# A 68-residue minibinder against a DUF86 domain-containing protein

The target is a DUF86 domain-containing protein from Halanaerobiales.

Target sequence: MGLNKDRIESKIIYIKENIKKLQKFQEISQDEFVADYRNYDAAKYNLQASIEALIDISNHIISRENLGVPETNAESFKILAQNGIISEDKLTIFTAMARFRNKVVHLYDEIDNAEIYRIITEHLEDFDYFIKQIFNRYF

Starting binder sequence: NNEERLEFRKRILKKLIEEYKEIKEKGEDTDDILSKIKIVIELYTEFFGGEVKEEIEELKKEVEKILQ

All structures and binding outcomes here are computed predictions, and none has been checked by experiment.

## The binder's second helix

Round 1 makes two replacements in the binder's second helix, valine 40 to isoleucine and glutamate 42 to tryptophan. The starting design has no reliably modelled position on the target, so neither old residue has known contacts. In terms of predicted binding, the pair is a step backward. The variant has no reliable position either, leaving the loss unexplained, and both replacements are dropped.

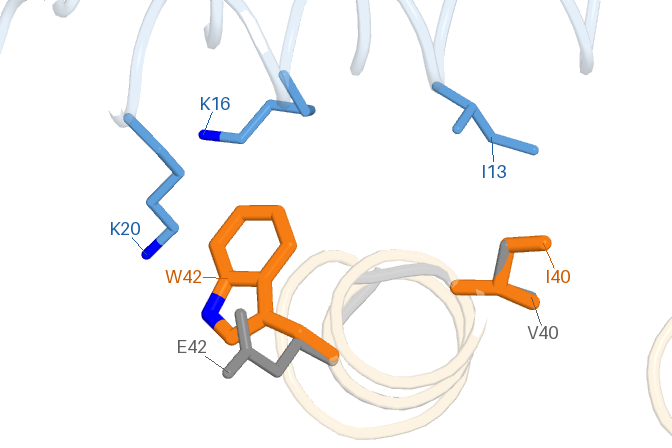
Binder valine 40 to isoleucine and glutamate 42 to tryptophan, with old side chains in gray, new ones in orange, and target Ile13, Lys16 and Lys20 in blue. Here and below, any dashes link polar atoms that lie close in one sampled model; only those that persist from model to model count as bonds in the text.

Round 2 changes phenylalanine 47 to arginine, farther along the same helix, where the aromatic ring has no assignable partner. Predicted binding stays level. The model still cannot place the binder, so it offers no account of the new positive charge. The starting design stands.

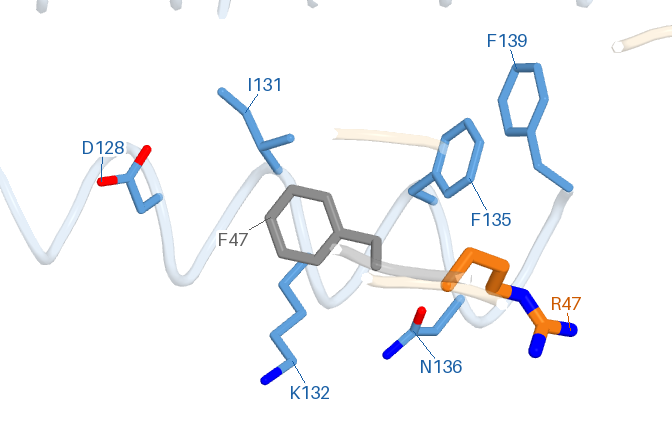
Binder phenylalanine 47 to arginine, with target Asp128, Ile131, Lys132 and Phe135.

Round 3 takes isoleucine 39 to leucine, again at a second-helix position without established contacts. The variant seems, in the prediction, to bind less strongly than the starting design. Leucine has the same size but branches farther from the backbone, so shape may matter, although no dependable complex shows how. Ile39 stays.

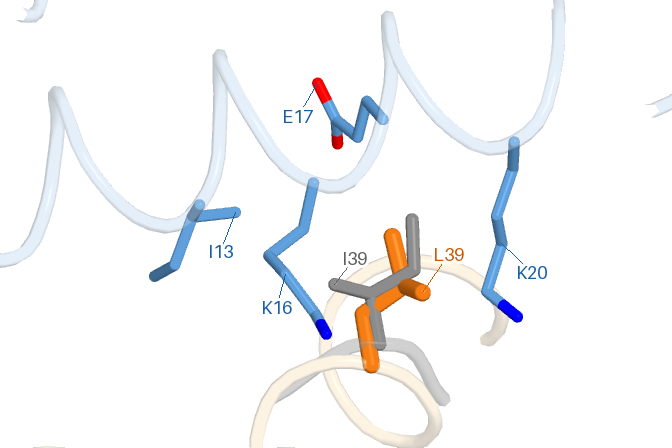
Binder isoleucine 39 to leucine, with target Ile13, Lys16, Glu17 and Lys20.

Round 4 changes leucine 43 to methionine, one turn along, where the leucine's partners are unknown. The computed effect on binding is neutral. This variant does settle onto the target, with Met43 against target Glu9, Ile12, Lys16 and Phe135. A flexible nonpolar chain plausibly suits that surface, but without an overall gain it is not carried forward.

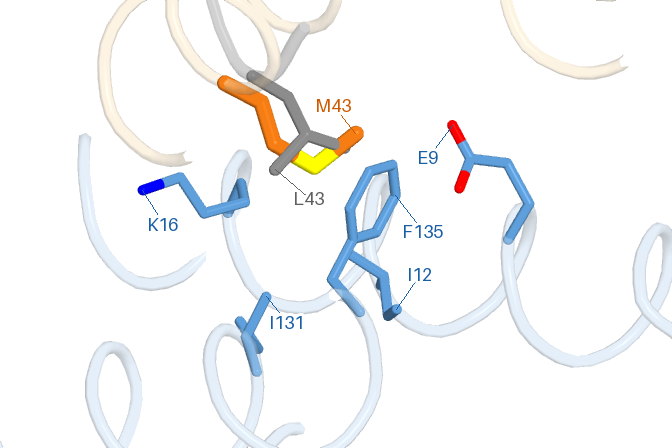
Binder leucine 43 to methionine, with target Glu9, Ile12, Lys16, Ile131 and Phe135.

Round 5 combines lysine 36 to glutamine with phenylalanine 47 to alanine. Both old residues lie in the second helix and lack defined contacts. Predicted affinity decreases relative to the starting design. No trustworthy complex emerges, and the loss of a charge cannot be separated from the loss of a ring. Neither replacement is kept.

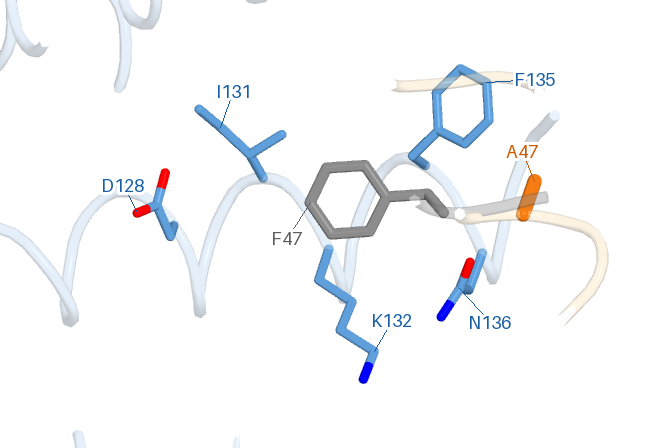
Binder phenylalanine 47 to alanine, with target Asp128, Ile131, Lys132 and Phe135.

## The first helix and position 47

Round 6 pairs arginine 9 to glutamine, in the binder's first helix, with phenylalanine 47 to tyrosine. Neither old side chain has an identifiable partner. In silico, the pair should raise affinity for the target, and this becomes the best design so far. The binder now takes a definite position: Gln9 forms a hydrogen bond with target Glu9, and Tyr47 rests on target Ile131, Lys132 and Phe135. Tyrosine's ring probably suits these nonpolar surfaces, including the lysine's hydrocarbon stem, while its hydroxyl tolerates water. Either replacement, or both, could account for the gain.

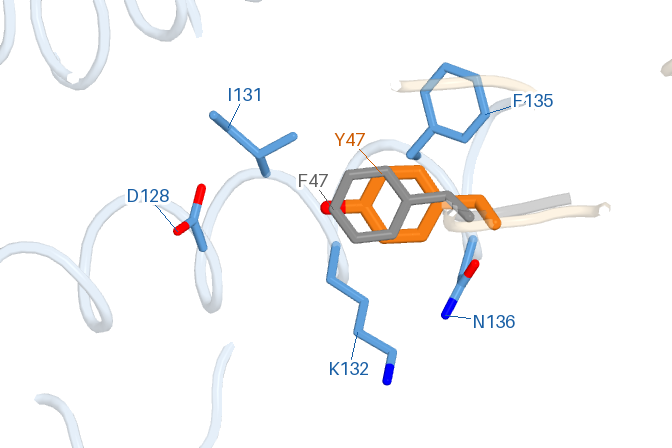
Binder phenylalanine 47 to tyrosine, with target Asp128, Ile131, Lys132 and Phe135.

Round 7 changes arginine 5 to glutamate in the first helix. Binder Arg5 lies against target Phe139 and forms a hydrogen bond with its backbone. For predicted binding, this is a large step backward from the best design so far, and the complex loses its definition. Glutamate is shorter, negatively charged and normally unable to donate a hydrogen bond, so it probably cannot do arginine's job. Arg5 is retained.

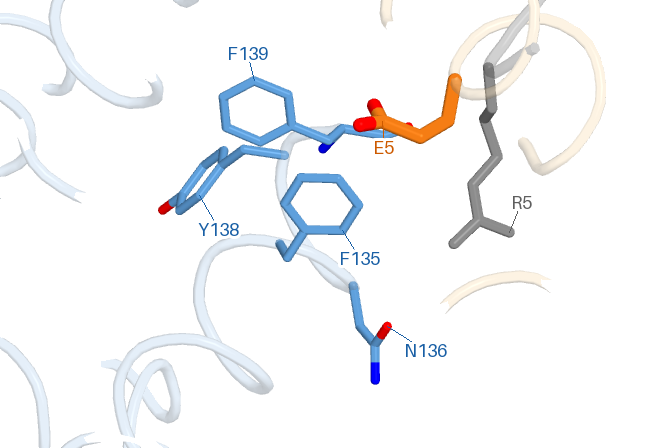
Binder arginine 5 to glutamate, laid onto the earlier design's pose, with target Phe135, Asn136, Tyr138 and Phe139.

Round 8 changes tyrosine 47 to glutamine, at the position that covers target Ile131, Lys132 and Phe135. Modelled binding drops sharply, and the binder can no longer be placed with confidence. Glutamine can make hydrogen bonds but offers much less nonpolar surface, which suggests that the ring matters in this arrangement. The replacement is discarded.

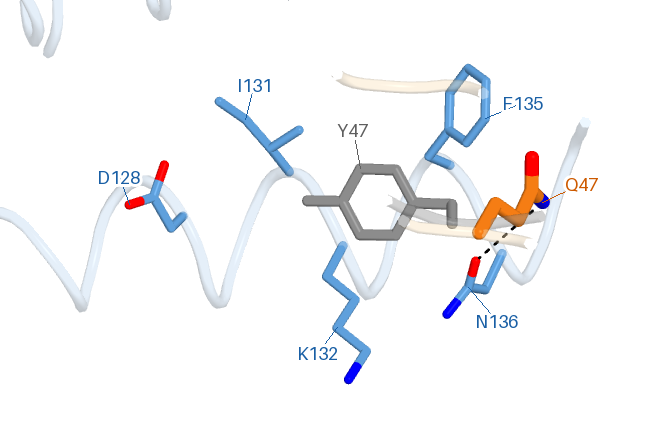
Binder tyrosine 47 to glutamine, with target Ile131, Lys132, Phe135 and Asn136.

Round 9 takes tyrosine 47 to asparagine, opposite the same three target residues. The variant is predicted to bind far less strongly than the best design so far. Again no settled complex forms. Asparagine is shorter than glutamine and less favorable in helices, and it presumably leaves the same patch uncovered. Tyr47 stays.

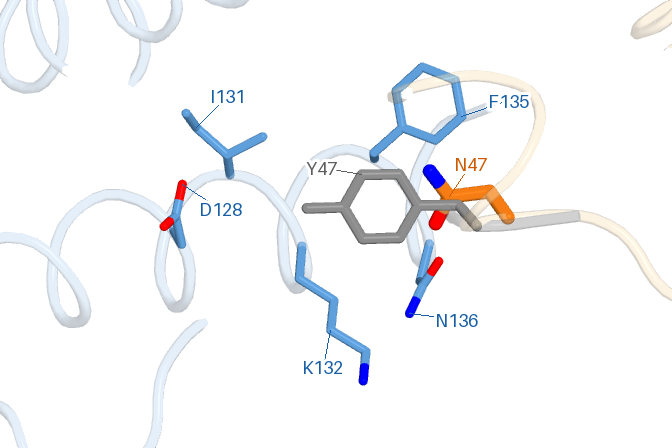
Binder tyrosine 47 to asparagine, with target Ile131, Lys132, Phe135 and Asn136.

Round 10 changes phenylalanine 8 to valine. This first-helix ring touches target Lys5 and Phe139. The predicted effect on binding is negative, and the binder's placement becomes uncertain. Valine is also nonpolar, but it is probably too short to span both target residues, and its branched shape is less suited to a helix. Phe8 is kept.

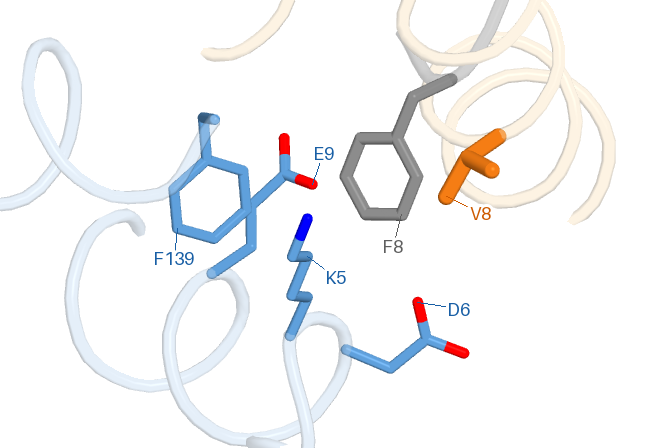
Binder phenylalanine 8 to valine, with target Lys5, Asp6, Glu9 and Phe139.

## The middle of the second helix

Round 11 changes leucine 43 to glutamate. In the best design so far, binder Leu43 nestles against target Ile12 and Lys16. Computed affinity falls steeply, and no reliable complex remains. Although the nearby lysine is positive, a carboxylate here would probably be shielded from water beside the nonpolar isoleucine, which is costly. The replacement is rejected.

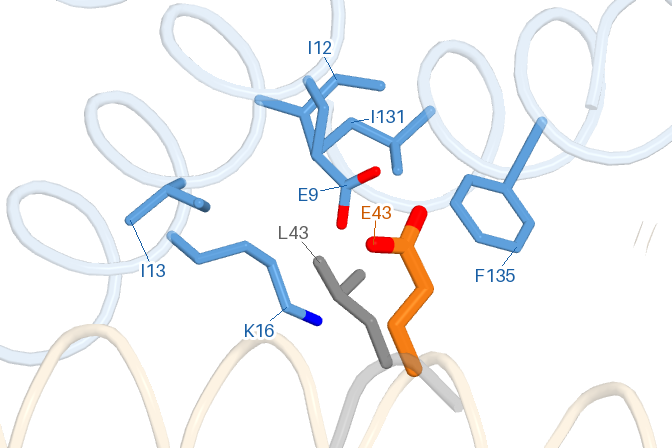
Binder leucine 43 to glutamate, laid onto the earlier design's pose, with target Glu9, Ile12, Lys16 and Phe135.

Round 12 joins glutamate 42 to aspartate with leucine 43 to alanine. Binder Glu42 forms a salt bridge with target Lys20, while Leu43 meets target Ile12 and Lys16. In silico, the pair should lower affinity greatly. The variant has no dependable position on the target. Both side chains are shortened, so the salt bridge may be stretched, a nonpolar gap may open, or both. Neither is adopted.

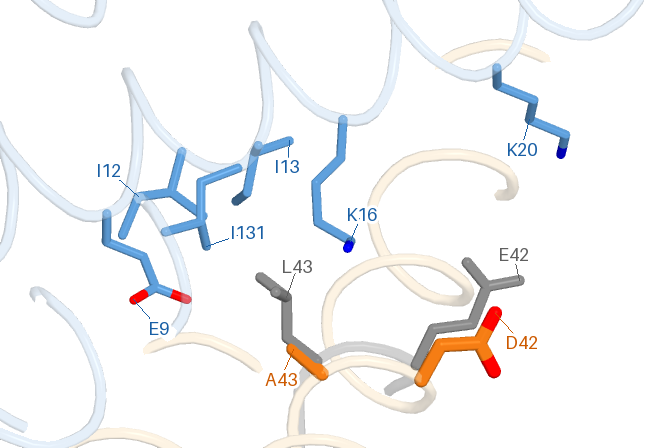
Binder glutamate 42 to aspartate and leucine 43 to alanine, with target Ile12, Ile13, Lys16 and Lys20.

Round 13 changes glutamate 42 to alanine and leucine 43 to asparagine, altering the same partners of target Lys20, Ile12 and Lys16. In terms of predicted binding, this is a major setback, again without a defined complex. Alanine cannot form a salt bridge, and asparagine brings a polar group to a nonpolar contact. Their shares of the loss are unknown, and both are dropped.

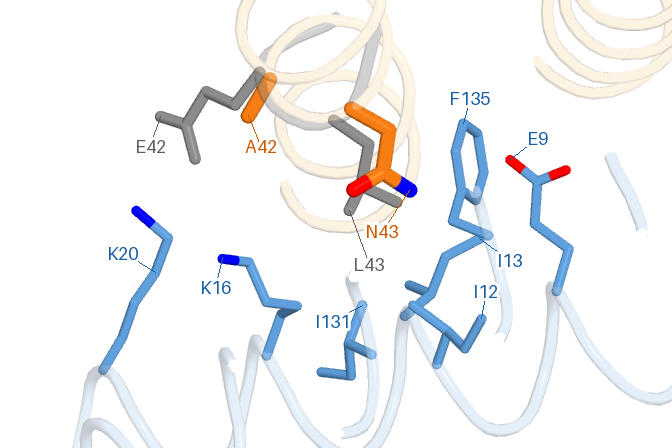
Binder glutamate 42 to alanine and leucine 43 to asparagine, laid onto the earlier design's pose, with target Ile12, Lys16, Lys20 and Phe135.

Round 14 combines isoleucine 39 to methionine with tyrosine 47 to asparagine. Binder Ile39 sits among target Ile13, Lys16, Glu17 and Lys20, and Tyr47 lies on target Ile131, Lys132 and Phe135. Predicted binding drops heavily, and the model cannot place the variant. Asn47 alone causes a large loss in round 9, so this result says little about methionine. The pair is set aside.

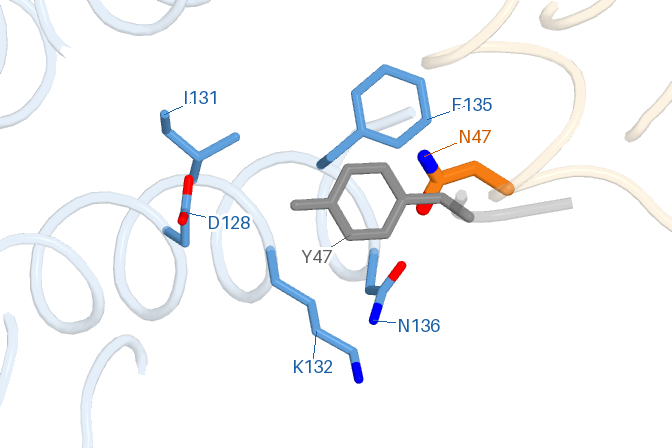
Binder tyrosine 47 to asparagine, with target Asp128, Ile131, Lys132 and Phe135.

Round 15 makes isoleucine 39 to methionine by itself, opposite target Ile13, Lys16, Glu17 and Lys20. In the model, the variant appears to bind much less strongly than the best design so far, and it has no settled position. Since leucine also loses ground here in round 3, being nonpolar is evidently not enough. Isoleucine's compact shape, branched next to the backbone, probably fits best, and it stays.

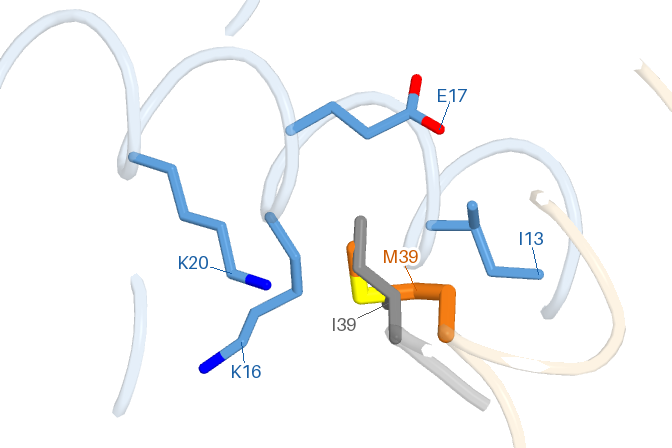
Binder isoleucine 39 to methionine, with target Ile13, Lys16, Glu17 and Lys20.

Round 16 changes tyrosine 44 to methionine. Binder Tyr44 lies in the second helix and makes no consistent contact with the target. The predicted effect on binding is strongly positive, and the variant becomes the best design so far. Met44 has no lasting target partner either, and Tyr47 loses its contact with target Ile131, so the contacts do not explain the gain. One possibility is that the slimmer side chain lets the binder's own helices pack in a way that presents the binding face better.

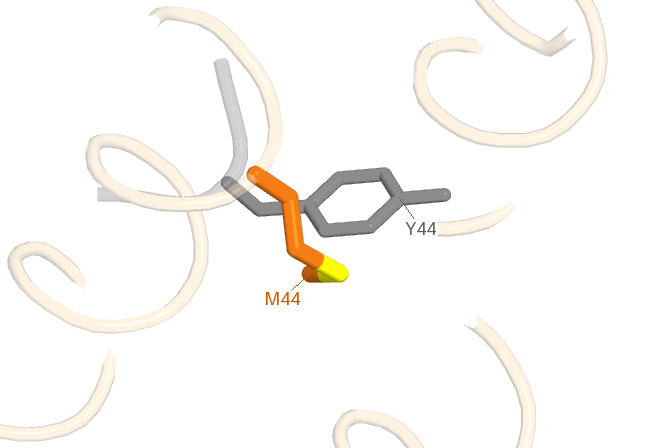
Binder tyrosine 44 to methionine, with no target residue close enough to be drawn.

## Contacts with target Phe135 and Phe139

Round 17 changes arginine 5 to lysine. Binder Arg5 still leans on target Phe139 and hydrogen bonds to its backbone. Predicted affinity decreases relative to the best design so far. Binder Lys5 keeps both interactions, and Leu43 gains a contact with target Lys16, so no missing contact accounts for the loss. Arginine's broad, flat guanidinium group may simply engage Phe139 better than lysine's small amino group. Arg5 is retained.

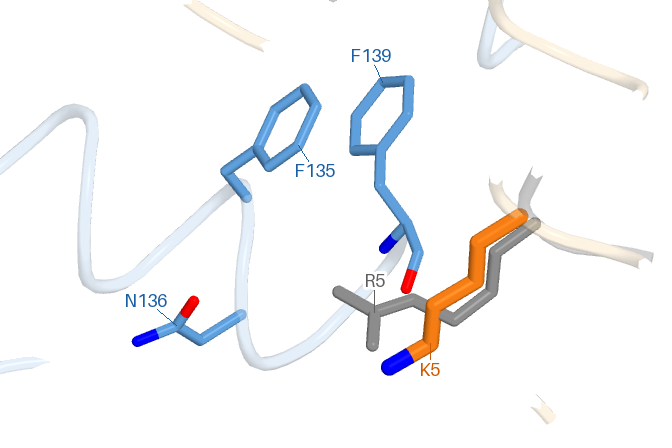
Binder arginine 5 to lysine, with target Phe135, Asn136 and Phe139.

Round 18 pairs arginine 5 to lysine with aspartate 32 to glycine. Binder Arg5 engages target Phe139, while Asp32, in the second helix, only grazes target Glu17. In silico, the pair should lower affinity. Binder Lys5 still touches Phe139 but lacks the backbone hydrogen bond, and Gly32 remains marginal to the interface. Glycine can loosen a helix, but lysine alone already causes a loss, so glycine's part is unclear. Neither is carried forward.

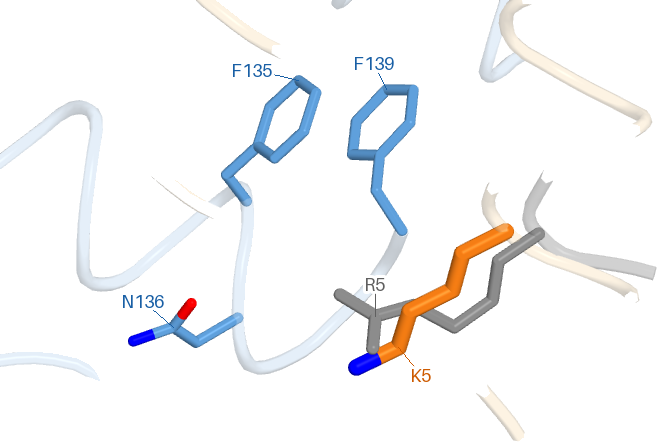
Binder arginine 5 to lysine, with target Phe135, Asn136 and Phe139.

Round 19 combines glutamine 9 to threonine with phenylalanine 48 to tyrosine. Binder Gln9 hydrogen bonds to target Glu9 and touches target Phe135, which is also the partner of binder Phe48, in the loop after the second helix. For predicted binding, the pair is a large step backward, and the complex is no longer well defined. Threonine may be too short to reach the glutamate, or tyrosine's hydroxyl may crowd a nonpolar contact. The two cannot be told apart, and both are dropped.

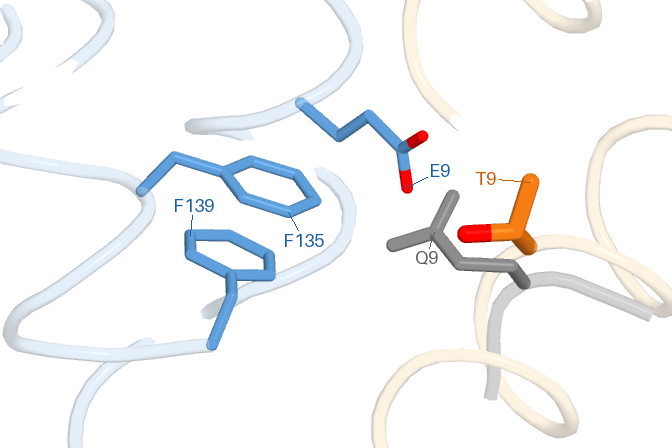
Binder glutamine 9 to threonine, with target Glu9, Phe135 and Phe139.

## What this target wants from a binder

The best design overall comes from round 16 and carries arginine 9 to glutamine, tyrosine 44 to methionine and phenylalanine 47 to tyrosine. Its predicted binding is far better than that of the starting design, and its interface is modelled with confidence.

Final binder sequence: NNEERLEFQKRILKKLIEEYKEIKEKGEDTDDILSKIKIVIELMTEYFGGEVKEEIEELKKEVEKILQ

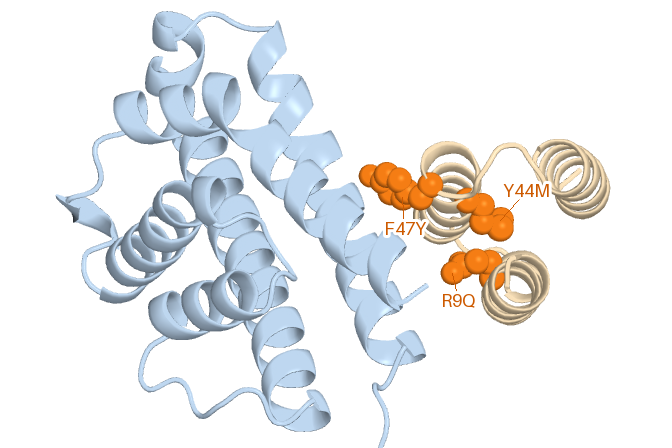
The whole final complex, with the target in pale blue, the binder in pale orange, and side chains that differ from the start as orange spheres.

The predictions favor a binder that covers target Ile12, Ile13, Phe135 and Phe139 with well-fitted side chains and meets the surrounding charges with polar partners.

On the first helix, they favor arginine at position 5 for the backbone hydrogen bond and packing at target Phe139. Position 8 does better with an aromatic ring than with valine, reaching target Lys5, Asp6 and Phe139. Gln9 links target Glu9 and Phe135, though its contribution is never isolated.

On the second helix, they favor isoleucine at 39, beside target Ile13, and a sizeable nonpolar residue at 43, against target Ile12 and Phe135. Leucine serves there, and methionine matches it in the starting design. Tyrosine at 47 covers target Lys132 and Phe135, with Phe48 also resting on Phe135. Methionine is strongly preferred to tyrosine at 44 despite having no steady target contact.

Binder Lys36 and Val40 add packing on target Ile13. Salt bridges join binder Lys15, Glu42 and Glu46 to target Asp6, Lys20 and Lys16, respectively. None of these five binder positions is tested alone, so their individual importance is uncertain.

The predictions disfavor glutamate or lysine at binder position 5, leucine or methionine at 39, glutamate at 43, and glutamine or asparagine at 47. They also disfavor shrinking positions 42 and 43 together. Even replacements that keep charge or nonpolar character can lose predicted affinity, so the modelled preference is for the right length and shape as well as the right chemistry.